# Side-chain swaps in a minibinder against the thioesterase YigI

An exposed stretch of β-sheet poses a mixed chemical problem: a partner must cover nonpolar side chains while accommodating the charges and backbone groups beside them. On the bacterial medium/long-chain acyl-CoA thioesterase YigI, the site combines strands bearing valine, isoleucine, methionine and glutamate with an arginine-bearing loop.

Target sequence: MNEARIRESFARQAFMGTIGASLGRIAPGAVDITLPVQGALLQQNGFVHAGATASIADSACGYAAMTLMPEGADVLSVEFKVNLLTPAVGTTLVARAQVIRSGRTISVCRATVFAVDAHGGEKPVLEMQGTMMTVPLP

Starting minibinder, 79 residues: GKPLTERQRSVAKRFQKSAEKDLGNKVLSLTKHGIFVLQNKDGKIVKFDIDDFFDLDIDSDDEILYFLLIYVTAWFLLN

Folding the sequences together gives this model.
């Protein structure tokens, strides 16, 4: 399941530290990433910037795929398509990613990002389908 | 390994041509079972099985070729 390698990889992503993201659930074929909303993440109208929501969705897809990859493999995002569903307003964002299909080299993943309000209500704000590639490490 | 299908052979030929022409790699060998060995201009070597790109049944040949080229490019950049 590669959980330790996923946690080590996430810790090395300086960007995730900069925006304040944390890993959540890690399970076979599924990874969550949480992101507390902070002023530095907002776009000009006070919504969470799509770059922030897309980045946690992308990393969650990559790590979800990595849970099903051989030990000693890394993951590369090849491509993804996002649909921004509603303005991202909340106290926390949660990216929930799942593997749709896992091949030996190519995996197809899906992630939804939810905006969570102060009362725990969730609203989907982004949908992503991503293509991930297994890359052996030296 | 299994012998390559006609589809796999066609994609392998297209990949070899593009890897040599567009990426500047040298194809050192391609077995009848689909094992490629390529060398880049710096002398680094990558070995992989083309069949590992065909276990998703829906992909178009153009998409498989695209993924093969990305894989080799990424492997040489990361190694």
């Amino acid at each position: 399941m590669n959980e330790a390698r996923i946690r080590e990889s996430f810790a090395r992503q300086a960007f995730m530290g900069t925006i304040g993201a944390s890993l959540g659930r890690i399970a076979p074929g599924a990874v969550d990433i949480t992101l507390p909303v902070q002023g530095a993440l907002l776009q000009q109208n006070g919504f969470v910037h799509a770059g922030a929501t897309a980045s946690i969705a992308d990393s969650a897809c990559g790590y979800a795929a990595m849970t099903l990859m051989p030990e000693g493999a890394d993951v590369l995002s090849v491509e993804f398509k996002v649909n921004l569903l509603t303005p991202a307003v909340g106290t926390t964002l949660v990216a929930r990613a799942q593997v749709i299909r896992s091949g030996r080299t190519i995996s197809v993943c899906r992630a939804t990002v939810f905006a969570v309000d102060a009362h725990g209500g969730e609203k989907p704000v982004l949908e992503m389908q991503g293509t991930m590639m297994t890359v052996p490490l030296p | 390994g299994k012998p390559l299908t006609e589809r796999q052979r066609s994609v392998a030929k297209r990949f070899q041509k593009s890897a040599e022409k567009d990426l500047g790699n040298k194809v050192l060998s391609l077995t009848k079972h689909g094992i490629f060995v390529l060398q880049n201009k710096d002398g680094k070597i990558v070995k992989f099985d083309i069949d590992d790109f065909f276990d998703l049944d829906i992909d178009s040949d153009d998409e498989i070729l695209y993924f093969l080229l990305i894989y080799v490019t990424a492997w040489f950049l990361l190694n």

The structures and binding outcomes here are all computed, with no measurements behind them. Each candidate is made from the baseline, the best design so far, and compared with it.

## Y71I

Binder Y71, on helix 2, rests against target T105, M133 and P136. In terms of predicted binding, Y71I is a large step backward from the baseline. The candidate cannot be placed reliably on the target. Isoleucine probably lacks the reach of tyrosine's hydroxyl-tipped ring, and Y71 stays.

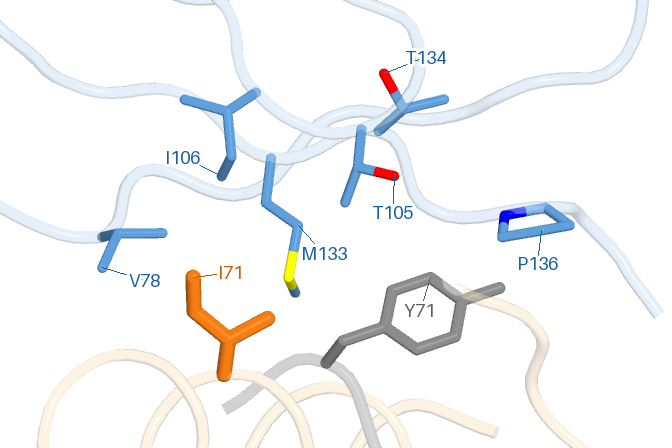
Y71I near target T105, M133 and P136, with the old side chain gray, the new one orange and target residues blue. In every panel, a dashed line is a polar contact in that particular model; the description keeps to bonds found in a majority of the models.

## D52N, Y71F and A74S

Binder D52 forms a salt bridge with target R104 and a backbone hydrogen bond to T105. Y71 covers target T105, M133 and P136, while A74 grazes target L76. For this binder, the combined swaps are predicted to hinder binding severely and are dropped. No dependable arrangement emerges. Losing the charge or the tyrosine hydroxyl could matter, but no swap is isolated.

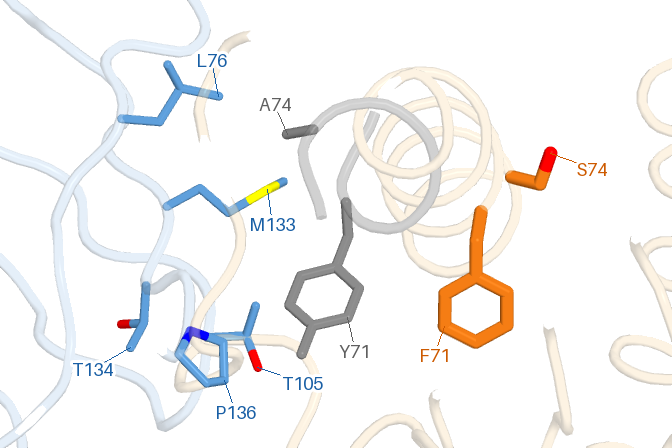
Y71F and A74S, laid onto the earlier design's pose, near target L76, T105, M133 and P136.

## D51W

Binder loop residue D51 holds target R104 through a salt bridge and a backbone hydrogen bond. Predicted affinity after D51W stands below that of the baseline, so D51 remains. The new geometry is uncertain, but tryptophan cannot replace the ion pair, which may explain the loss.

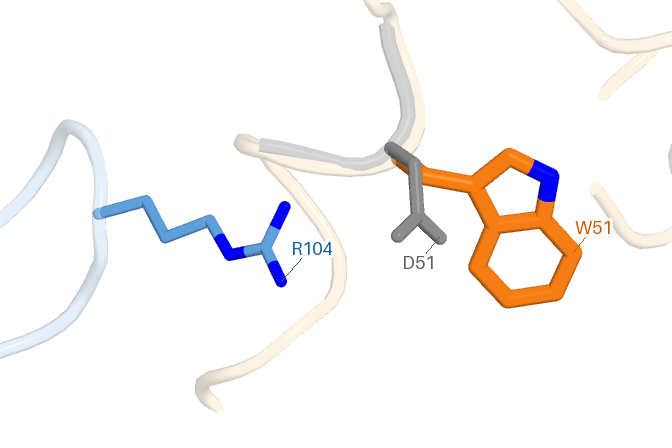
D51W beside target R104.

## D55A

Binder D55 lies against target G103 and R104, pairing with the arginine's charge and hydrogen-bonding to its backbone. Following D55A, the binder is expected to bind far less tightly. It has no trustworthy modelled placement and is set aside. Alanine removes a carboxylate that probably fastens the two loops together.

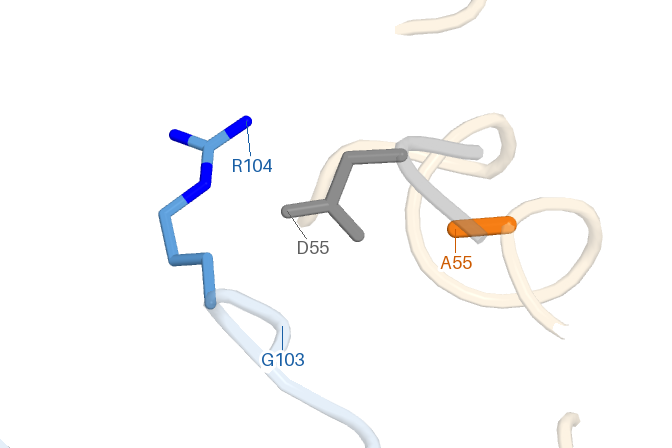
D55A beside target G103 and R104.

## Y66R

Binder Y66, on helix 2, leans on target V78. With Y66R, the complex is predicted to be much more stable, and this candidate becomes the baseline. R66 forms a salt bridge with target E79, while binder L56 loses contact with target R101. Charge pairing apparently suits this spot better than a ring against valine.

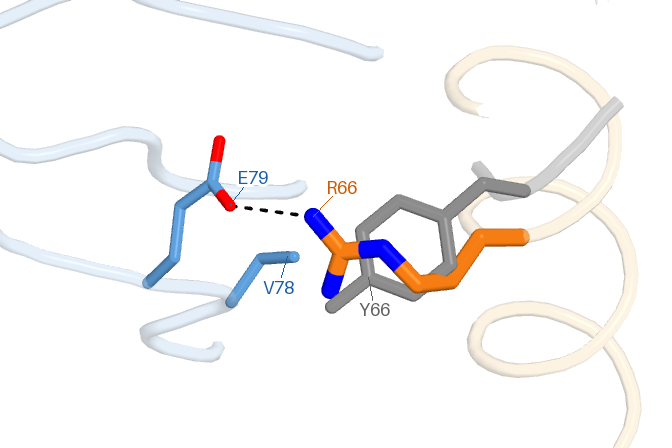
Y66R beside target V78 and E79.

## L78F

Binder L78, late in helix 2, touches target V135. In terms of predicted binding, L78F is neither a clear gain nor a clear loss, and leucine stays. F78 finds no lasting contact, and binder W75 loses its hydrogen bond to the backbone of target P136. These interactions may therefore contribute little.

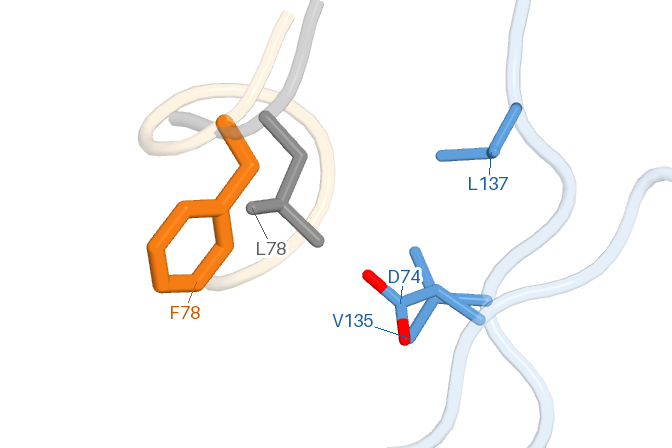
L78F near target D74, V135 and L137.

## F53W

Binder loop residue F53 sits against target T105. For this binder, F53W is predicted to hinder binding greatly and is not kept. W53 touches target T105, I106 and M133, but binder Y71 leaves T105, and binder W75 and L78 lose interactions with target P136 and V135, respectively. The larger ring may wedge helix 2 out of position.

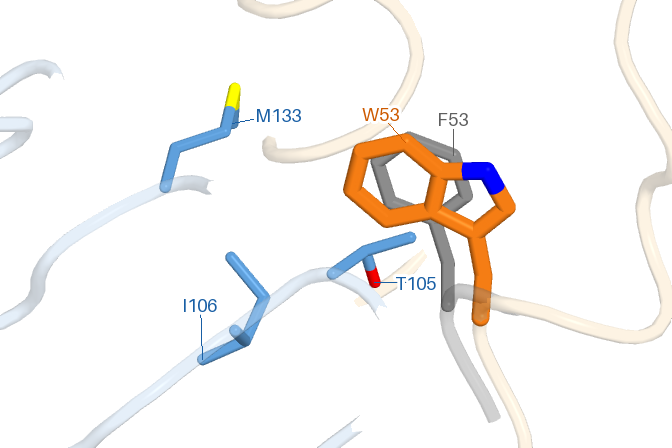
F53W beside target T105, I106 and M133.

## F67N

Binder F67, on helix 2, spans target V78, I106, T131 and M133. Computed affinity after F67N stands far below that of the baseline, which keeps phenylalanine. N67 retains only target I106, although binder L56 regains target R101. A small polar amide is probably poor cover for this largely nonpolar patch.

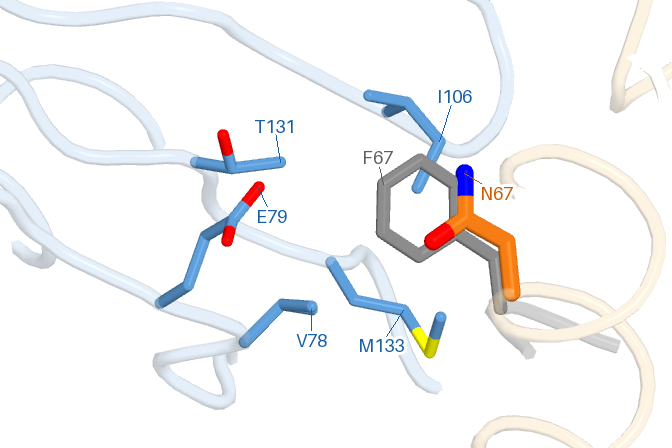
F67N near target V78, I106, T131 and M133.

## I70W

Binder I70, a helical turn along, meets target V78 and M133. Following I70W, the binder is expected to bind less tightly, so isoleucine stays. W70 has the same partners, and binder F53 gains target I106. These contacts do not explain the decline, though crowding is possible.

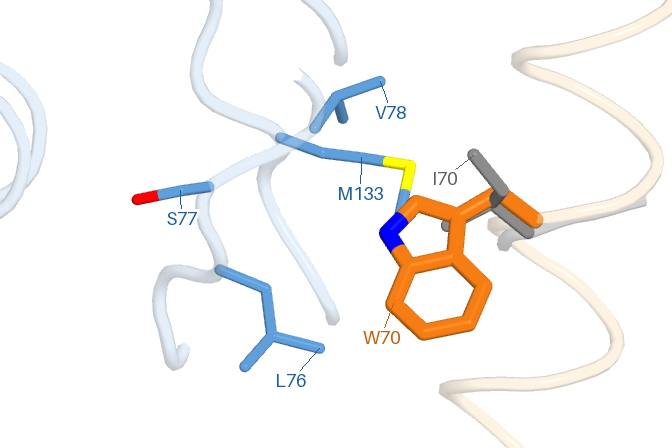
I70W near target L76, V78 and M133.

## D59F

Binder loop residue D59 has no persistent partner on the target. Once the binder acquires D59F, the modelled complex is more stable, and the swap joins the baseline. F59 settles on target I106, binder L56 trades that contact for target R101, and binder W75 loses its hydrogen bond to target P136. The ring plausibly buries nonpolar surface that aspartate cannot use.

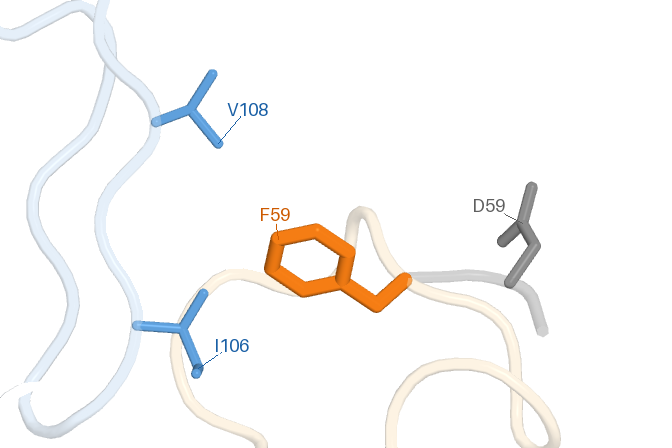
D59F beside target I106 and V108.

## F53L, D55Y and Y71V

Binder F53 touches target T105, D55 grips the target loop at G103 and R104, and Y71 covers target T105, M133 and P136. In terms of predicted binding, these swaps together are a large step backward, and none is retained. The candidate's position is unresolved. Earlier losses at binder positions 55 and 71 suggest causes, but the effects cannot be separated.

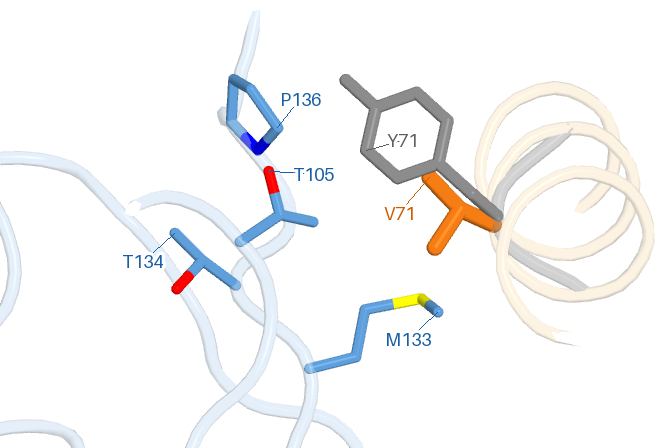
Y71V, laid onto the earlier design's pose, near target T105, M133 and P136.

## F59I

Binder F59 rests on target I106. For this binder, F59I is predicted to hinder binding sharply, so the ring stays. I59 makes no sustained contact. Binder F53 and L56 now meet target I106, and Y71 loses target T105. Hydrophobicity alone seems insufficient here without the ring's reach or flat face.

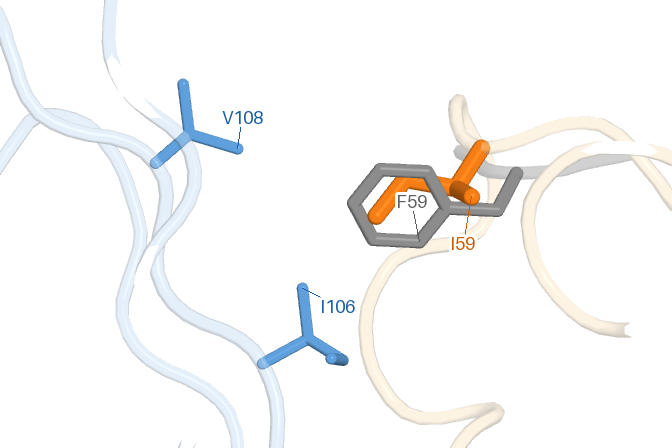
F59I near target I106 and V108.

## L4M, Q16I and L77A

Binder L4 lies in a loop, Q16 in helix 1 and L77 in helix 2, and none consistently touches the target. Predicted affinity after these swaps stands above that of the baseline, and all three are carried forward. The new residues also lack lasting target contacts, leaving the gain unexplained. An effect on the binder's own fold is possible, but no single swap can be credited.

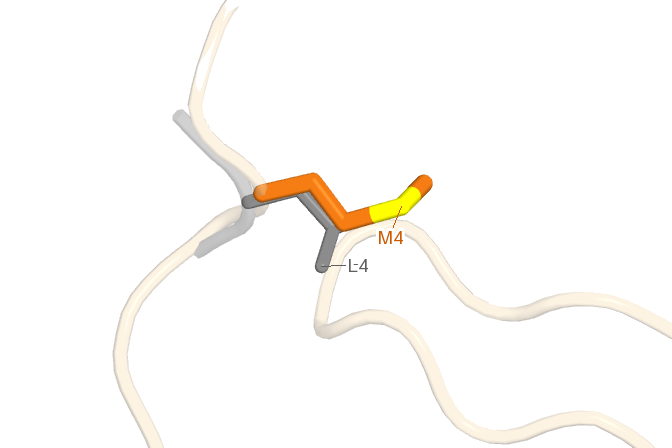
L4M, with no target residue close enough to be drawn.

## F67M

In this baseline, binder F67 covers target V78, I106 and T131. Following F67M, the binder is expected to hold the target less tightly, and the swap is dropped. M67 touches target I106 and M133 but leaves V78 and T131, while binder F53 gains I106. A flexible chain probably fills this space less well than a ring.

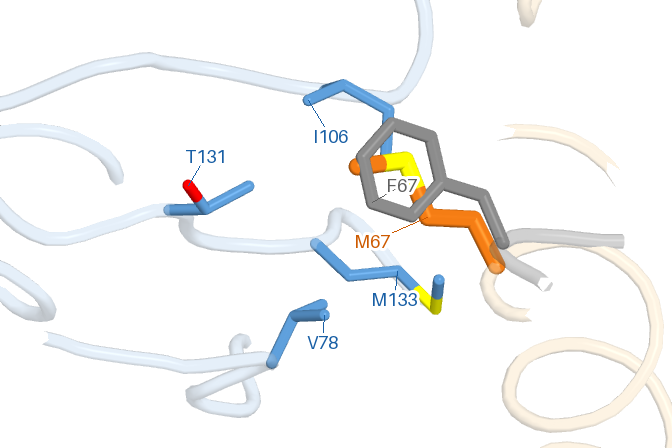
F67M near target V78, I106, T131 and M133.

## D51L, F59Q and F67L

Binder D51 pairs with target R104, F59 covers target I106 and V108, and F67 meets target V78, I106 and T131. With all three swaps, the complex is predicted to be far less stable, and the baseline stands. L51 disengages, Q59 only brushes target I106, and L67 touches target V78, I106 and M133. Binder L56 and I70 gain contacts, but D52 and D55 lose some of their hold on the target loop. Weaker polar anchoring and lost aromatic cover may both contribute.

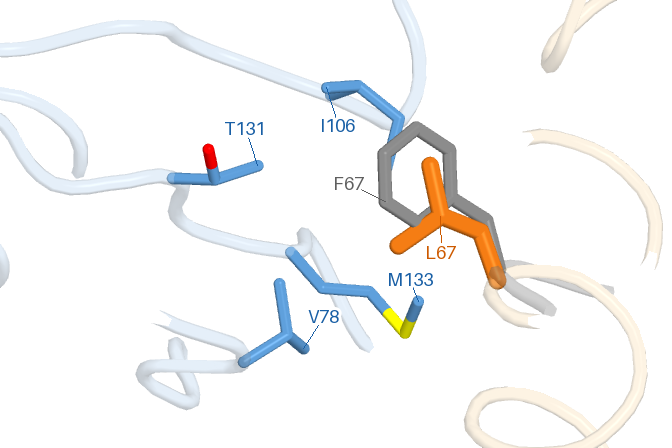
F67L near target V78, I106, T131 and M133.

## D55Q, L56T and W75I

Binder D55 pairs with target R104, and L56 lies along target R101 and G103. Binder W75 touches target V135 and hydrogen-bonds to the P136 backbone. In terms of computed binding, this combination is a major setback and is not adopted. Q55 still touches target R104 but loses the salt bridge and hydrogen bond, and binder D51 loses its own hydrogen bond there. T56 keeps target R101, and I75 contacts target V135 and P136. The missing carboxylate is a plausible cause, given D55A, though it is not isolated.

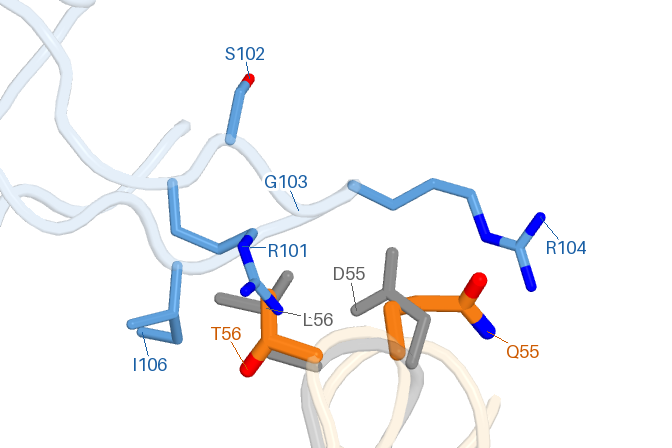
L56T and D55Q near target R101, G103 and R104.

## F59R

Binder F59 lies over target I106 and V108. Modelled affinity after F59R stands far below that of the baseline, so phenylalanine remains. R59 instead forms a salt bridge with target E79 and a hydrogen bond to T131. These apparently fail to repay the lost nonpolar contact, perhaps because binder R66 already pairs with that glutamate.

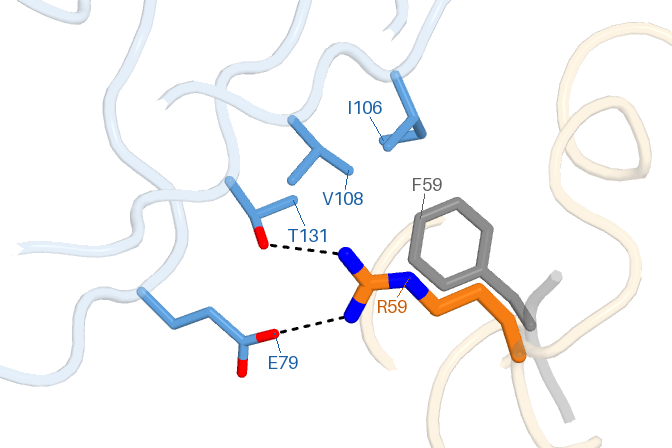
F59R near target E79, I106, V108 and T131.

## L4M, Q16I, D59F, Y66R and L77A together

The best design in the series carries these five swaps. It is predicted to bind far better than the start, and its interface is modelled with confidence.

Final sequence: GKPMTERQRSVAKRFIKSAEKDLGNKVLSLTKHGIFVLQNKDGKIVKFDIDDFFDLDIFSDDEILRFLLIYVTAWFALN

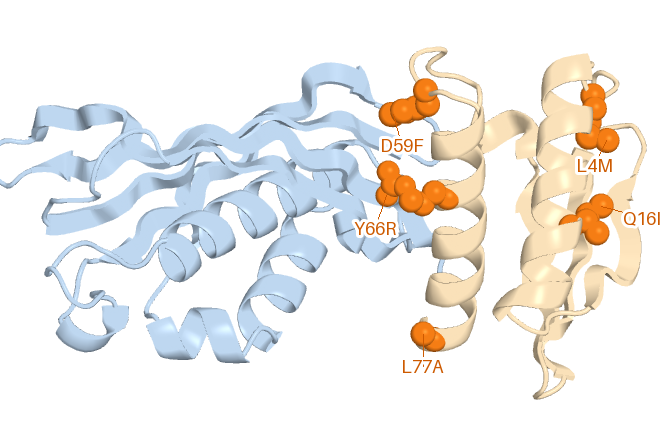
The whole final complex, with the target pale blue, the binder pale orange and side chains that differ from the start as orange spheres.

The predictions favor an acidic binder loop around target R104. D55 and D51 have direct support from single swaps, while the case for D52 rests on its contacts and a combined swap. They also favor arginine at binder position 66, opposite target E79.

Across the sheet, the favored side chains are aromatic: binder F59 over target I106 and V108, F67 over target V78, I106 and T131, and Y71 against target T105, M133 and P136. Binder position 78 appears more tolerant.

For predicted binding, the changes to avoid are neutralizing those loop aspartates, exchanging these rings for aliphatic or polar side chains, and enlarging binder F53 or I70 to tryptophan. On this target, an added contact or salt bridge can be a poor trade when it displaces a well-placed ring.